Designing a minibinder against a DUF5615 protein

A leucine on a loop, next in sequence to an aspartate and a histidine, marks the binding site on this target, a DUF5615 domain-containing protein from Hyphomicrobiales. Around it lies a mix of hydrophobic and acidic residues, most of them also in loops. Every structure and outcome here comes from computational prediction, not from experiment.

Target sequence: MKFLIDECLHTSLVAVAQAHGHDCFHVNWLGLSGETDWDLMPRIIEEDFTFVTNNARDFRKLYAREDLHAGLVIIVPQVLPALQRDLFSLILQDLAGAQDMVNEVIEVTLDGEEAVLTRHSLPEA

Starting minibinder, 86 residues: RIVEFGDVRNSKKWKRIVREMRERGVASDAEMDEIGRKMHALLQQGYTAIEVYNIMAELYAGKISREDMIKIMQGFYRIYKKVEAQ

Predicted complex (target, then binder):
Amino acid sequence: MKFLIDECLHTSLVAVAQAHGHDCFHVNWLGLSGETDWDLMPRIIEEDFTFVTNNARDFRKLYAREDLHAGLVIIVPQVLPALQRDLFSLILQDLAGAQDMVNEVIEVTLDGEEAVLTRHSLPEA
Amino acid sequence: RIVEFGDVRNSKKWKRIVREMRERGVASDAEMDEIGRKMHALLQQGYTAIEVYNIMAELYAGKISREDMIKIMQGFYRIYKKVEAQ
């Protein structure tokens, strides 16, 4: 898969994706930092990125309007980079053996110290 | 408006995707025409974008990767919808 990491998440997530055998970019490296969510979506869709963000509310709404997309990953907790990497690693381990994330959304939250993964479709099936 | 296959086929964006797939050895121009005609027919029959994607991805399993198929289908679909809205 080809991941794009949102500005709100640390650039070190790129190396995590690469260690799991994926292509990965950060918005800062593509000159996309400071873009509104509205302006970023066309680039995400046109380039078939699997997008990674902590902004669940805004991106759930944006992806609900996309008839076809390469998937959305939401790291809900506002945490330091070390924990961001751990949570992203858990998502990538969960994706091992999956062929794509087309129209899928994976969210990770914390229940105390335990990571909880949820999966659903957007637009809803 | 009714979308003809030629409306998508003749677009600059679709021609760019066709060239890329040829240059990367994914599909010939003739194979891309066959793929495009199938996607067009399915959309005309009222299948949703995700339904068309799943049909095409299974049909070309082992010949075209799912990563390439999403790029092909997404490119075709966005042009199709743009023409449809005119």

The starting binder meets the target with its fourth and fifth helices. Binder residues Y53, I70, M73 and Q74 gather around that leucine, target L68, while binder A49 and Y77 lie against target D67. Each variant is compared with the parent sequence, meaning the best design up to that point.

1. What does Q74N, in the binder's fifth helix, do? It performs about as well as the parent sequence in silico and is not kept. Glutamine rests against target I45 and L68 and hydrogen-bonds to the L68 backbone. Asparagine, one carbon shorter, still touches L68 but bonds to target D48 and the I45 backbone instead. The two arrangements appear to be of similar value here.

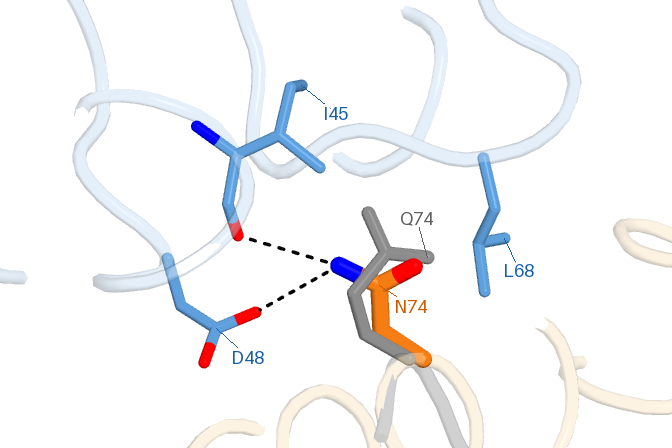
Q74N is shown with the old side chain in gray, the new one in orange, and target I45, D48 and L68 in blue. Each close-up shows one of several predicted models, with close polar atoms joined by dashes; some don't hold up in repeat predictions, and the text doesn't count them.

2. How does Q74Y fare at the same position? This variant is predicted to bind more weakly. Whereas glutamine fits against target I45 and L68 and bonds to the backbone, the tyrosine variant cannot be placed reliably on the target. A rigid ring may be too bulky for this spot, though there are no dependable contacts to confirm it.

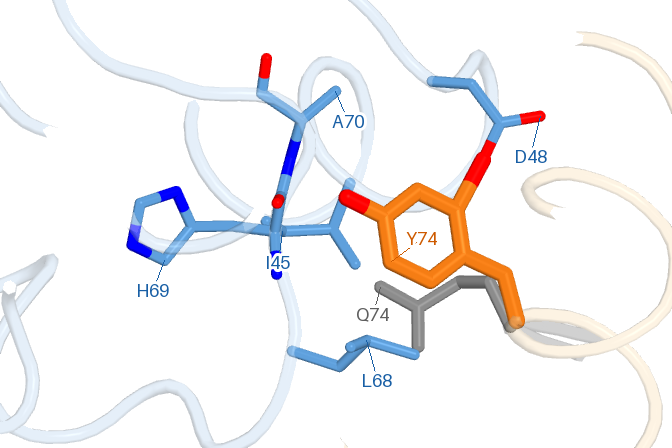
Q74Y is shown with target I45, D48, L68, H69 and A70.

3. What follows from A49S, in the binder's fourth helix? The design underperforms by a wide margin in silico. The alanine methyl group lies against target D67, and with serine the binder's position becomes uncertain. One possible cost is that the added hydroxyl must shed water without finding a good hydrogen-bond partner.

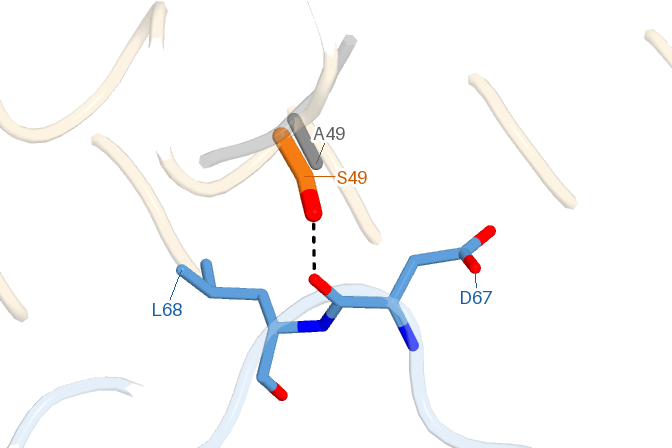
A49S appears beside target D67 and L68.

4. And what of A49L? Predicted binding is much weaker. Leucine is nonpolar like alanine but needs far more room beside target D67, and no trustworthy arrangement of the complex emerges. Together with the serine result, this suggests that the position needs a side chain both small and nonpolar.

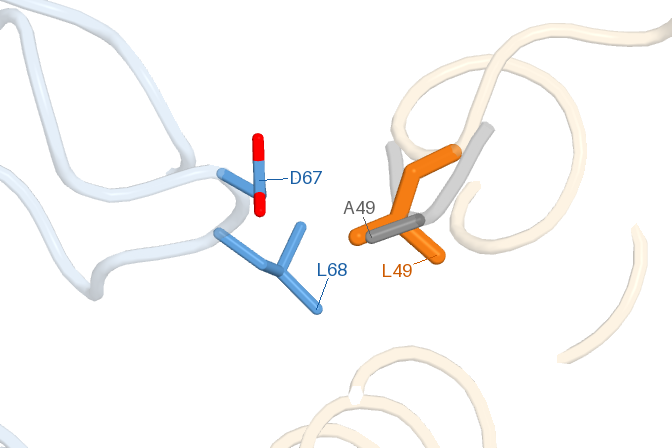
A49L appears beside target D67 and L68.

5. What happens with Y53V, one turn along the fourth helix? It underperforms the parent sequence in silico. Tyrosine touches target L68, D100 and V102 and hydrogen-bonds to D100. Valine has neither the reach nor the hydroxyl, which may be why this variant finds no well-defined position on the target.

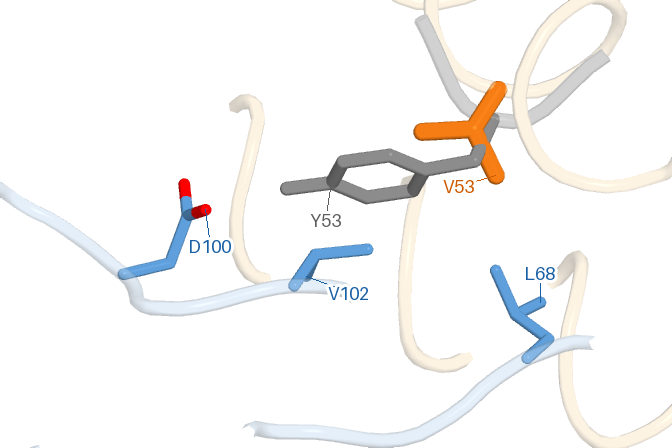
Y53V is drawn with target L68, D100 and V102.

6. How does the charge reversal R66E, in the fifth helix, affect the binder? It is predicted to bind more weakly. Arginine forms a salt bridge with target D100 and both touches and hydrogen-bonds to target Q99. Glutamate gives up those interactions and sits against D100, where the neighbouring negative charges probably repel.

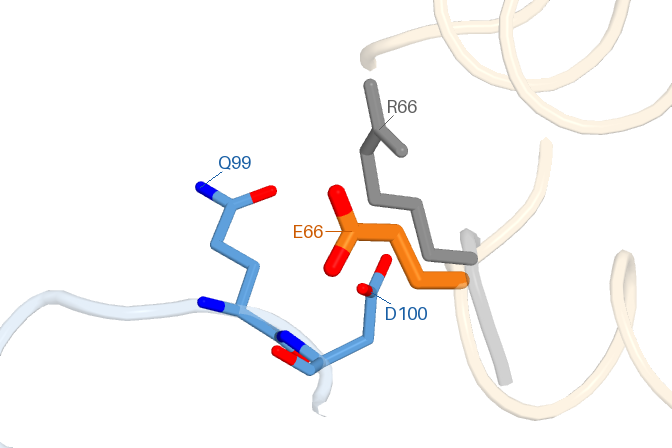
R66E is drawn with target Q99 and D100.

7. What is the effect of Y53F, which removes only a hydroxyl? The variant underperforms heavily in silico. Phenylalanine keeps the ring that meets target L68 and V102 but cannot hydrogen-bond to target D100, and the binder's placement becomes unreliable. Valine also lacks the hydroxyl, so that bond likely matters. The contacts do not explain why phenylalanine costs more than valine.

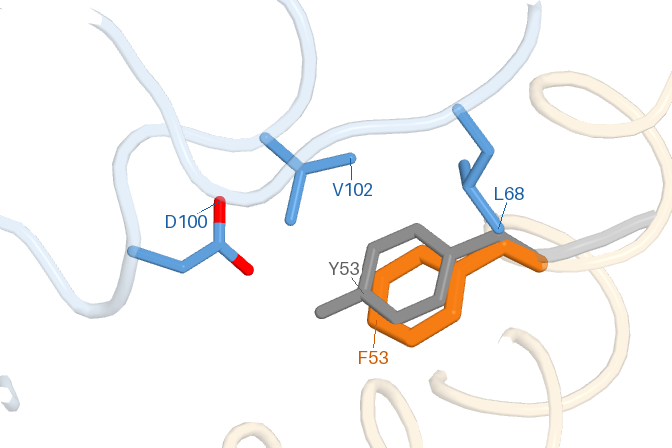
Y53F is laid onto the earlier design's pose, with target L68, D100 and V102.

8. What does I70F do in the fifth helix? The variant is predicted to bind more tightly, and it becomes the parent sequence. Isoleucine touches target L68 and V102, while phenylalanine keeps both and also reaches target D48, H69 and A70. The broad ring seems to fill the space between these loops more completely. That apparently outweighs the contacts lost between binder Y53 and target L68 and between binder Q74 and target I45.

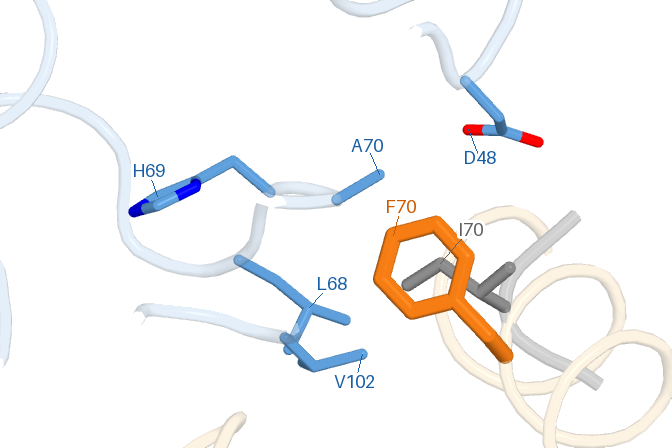
I70F is shown among target D48, L68, H69, A70 and V102.

9. With binder F70 in place, how does I50Q in the fourth helix fare? It underperforms in silico. Isoleucine now lies against target V102 and N103, whereas glutamine retains only N103. Binder M73 also parts from target L68, and binder R78 from target I45. A polar amide is probably a poorer neighbour for the target's valine than a branched hydrocarbon is.

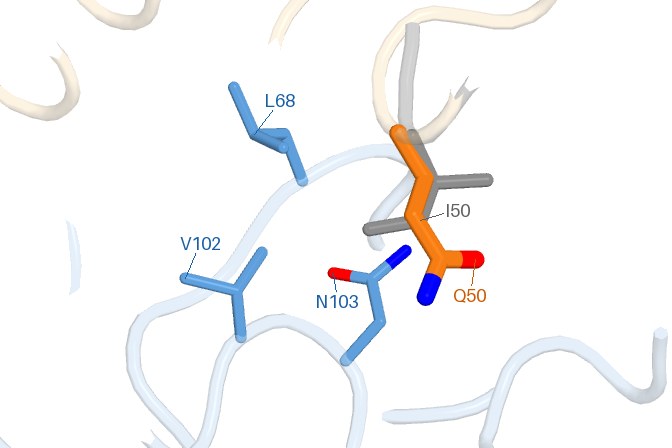
I50Q appears with target L68, V102 and N103.

10. What comes of F70W? Binding is predicted to be far weaker, although tryptophan touches the same target residues as phenylalanine and adds a hydrogen bond to D48. Elsewhere, binder I50 and Y77 gain contact with target L68, but binder M73 loses it and binder Q74 loses its bond to that residue's backbone. Binder Y53 also stops resting against target D100. The larger ring may fit only by unsettling its neighbours.

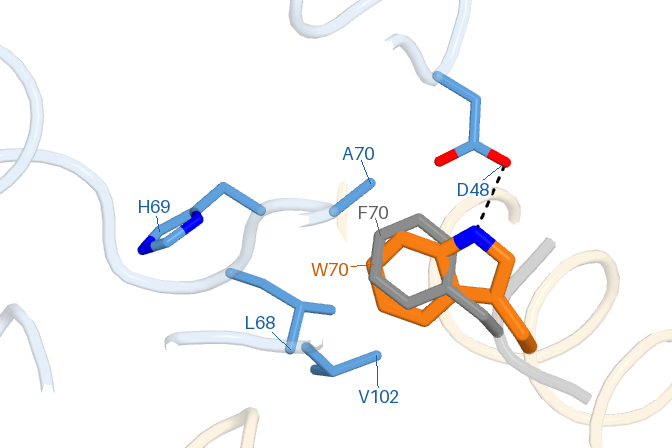
F70W is shown among target D48, L68, H69, A70 and V102.

11. How does the binder respond to R66V? It underperforms the parent sequence by a large margin in silico. Valine still touches target Q99 but loses arginine's hydrogen bond to it and the salt bridge with target D100. Binder Y53 also loses its packing against D100. A salt bridge appears between binder K13 and target E46, but seemingly cannot make up for the missing positive charge near D100.

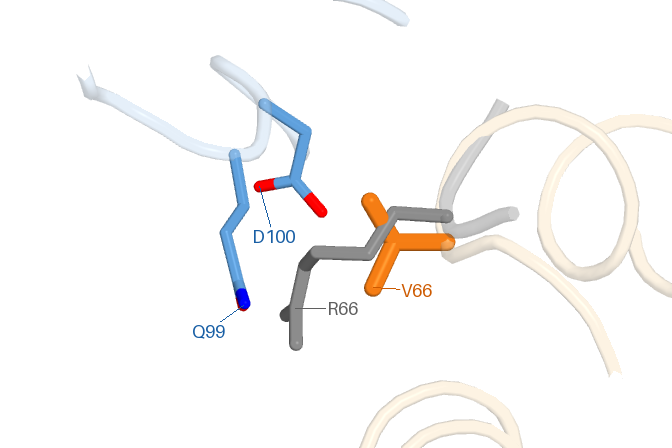
R66V is drawn with target Q99 and D100.

12. What does Q74N do when the binder carries F70? It outperforms the parent sequence in silico and is carried forward. As before, asparagine touches target L68 and trades glutamine's bond to the L68 backbone for bonds to target D48 and the I45 backbone. This time binder R78 takes up a hydrogen bond to the L68 backbone and gains a salt bridge with target E66, while binder M73 loses contact with L68. The mutation made no clear difference beside binder I70, so its benefit appears to depend on F70, perhaps through this rearrangement of R78.

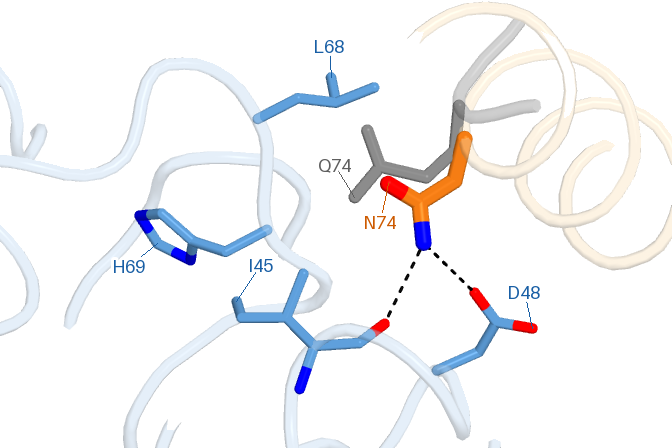
Q74N appears with target I45, D48, L68 and H69.

13. What about K13Y, in the binder's second helix? Weaker binding is predicted. In the parent sequence, which now carries I70F+Q74N, lysine forms a salt bridge with target E46. Tyrosine only grazes that glutamate, and binder A49 loses a contact it now has with target L68. An uncharged ring is presumably a poor substitute for the charge pair.

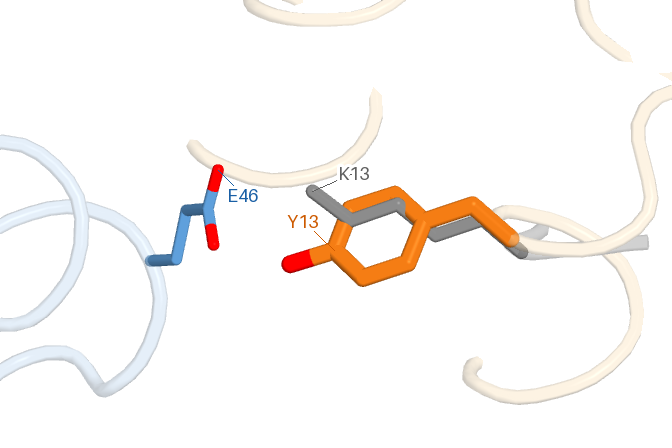
K13Y is shown beside target E46.

14. How does N74K compare? In silico it underperforms severely. Lysine keeps the bond to the target's I45 backbone and forms a salt bridge with target D48, but gives up asparagine's contact with L68. Binder R78 meanwhile loses its hold on target I45, E66 and the L68 backbone. A long, positive side chain one turn from that arginine may crowd or repel it, costing more than the new salt bridge returns.

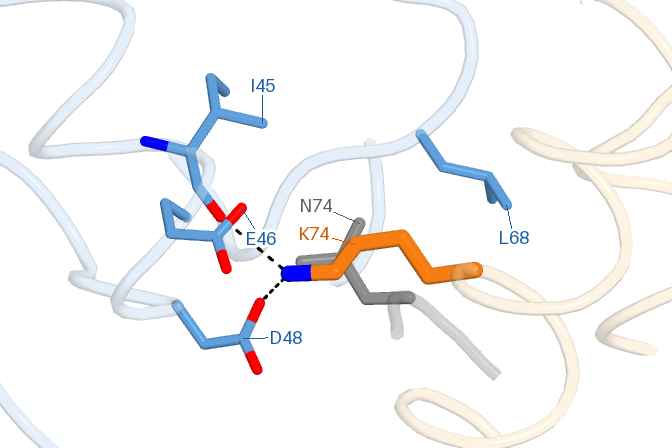
N74K is drawn with target I45, E46, D48 and L68.

15. What results from Q44N, in the binder's third helix? Predicted binding is essentially unchanged, and the parent sequence stays. Neither glutamine nor asparagine makes a lasting contact with the target, so shortening this side chain probably leaves the interface undisturbed.

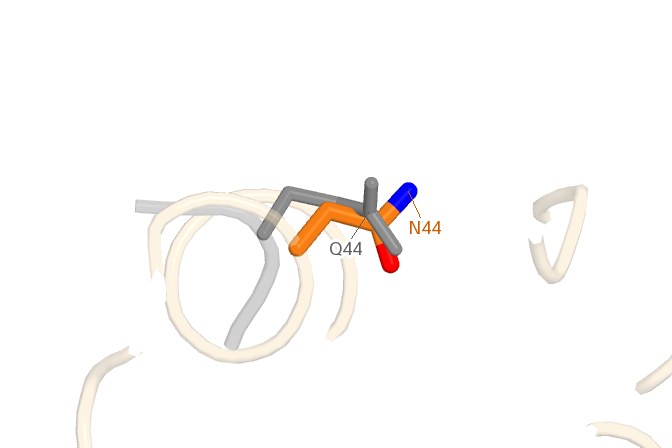
Q44N is shown with no target residue close enough to be drawn.

16. Where does N74T leave the design? It is predicted to bind much more weakly. Threonine touches target L68 but lacks asparagine's bonds to target D48 and the I45 backbone. Binder R78 turns to those partners and abandons target E66 and the L68 backbone. Asparagine's value may lie partly in satisfying D48 and I45 itself, leaving the arginine free to engage the other loop.

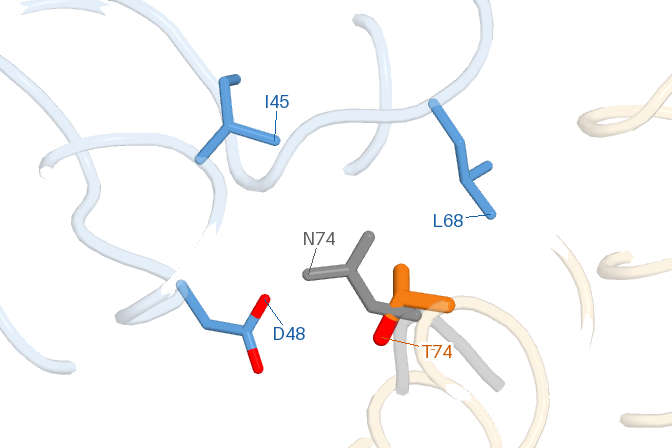
N74T appears with target I45, D48 and L68.

17. What does R66E do on top of I70F+Q74N? The variant underperforms greatly in silico. Arginine's salt bridge with target D100 gives way to a close pair of negative charges, and the binder shifts on the target. This agrees with the earlier glutamate and valine variants in suggesting that D100 needs a positive partner.

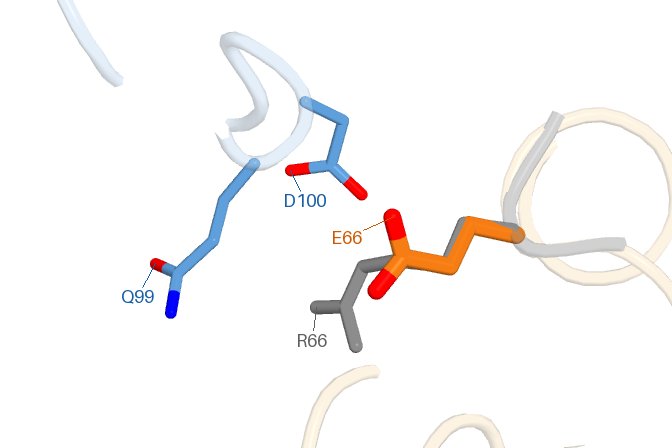
R66E is shown beside target Q99 and D100.

The best design overall carries I70F+Q74N. It far outperforms the starting binder in silico, and its interface is predicted with confidence.

Final sequence: RIVEFGDVRNSKKWKRIVREMRERGVASDAEMDEIGRKMHALLQQGYTAIEVYNIMAELYAGKISREDMFKIMNGFYRIYKKVEAQ

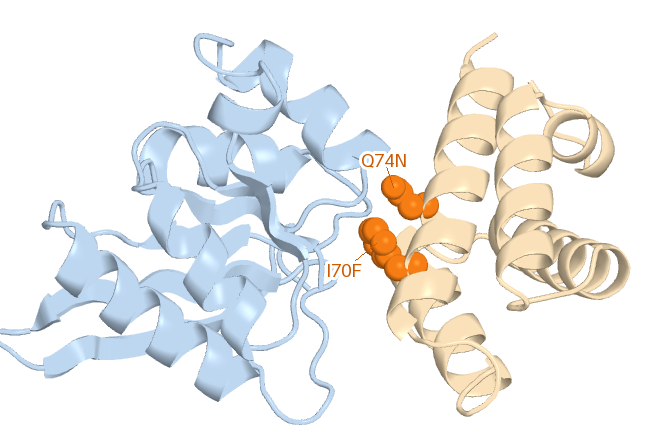
The whole final complex shows the target in pale blue and the binder in pale orange, with the I70F+Q74N side chains as orange spheres.

What, then, does this target want from a binder? Around target L68, the predictions favor phenylalanine at binder position 70, reaching from target D48 to V102, paired with asparagine at 74, whose short amide bonds to target D48 and the I45 backbone. At target D100, they favor a hydrogen-bonding tyrosine at binder position 53 and a positive arginine at 66. They also prefer a small, nonpolar alanine at binder position 49, a hydrophobic isoleucine at 50 against target V102, and a lysine at 13 opposite target E46. Binder Y77 and R78 complete the modelled interface along target E66 to L68, although no variant tests them directly.

The predictions disfavor removing the binder's hydroxyl at 53, losing its positive charge at 13 or 66, adding bulk or polarity at 49, and placing a polar amide at 50. Tryptophan at 70 and tyrosine, lysine or threonine at 74 also underperform in silico. On this site, a new hydrogen bond or salt bridge seems to be a poor trade when it displaces the contacts of neighbouring binder residues.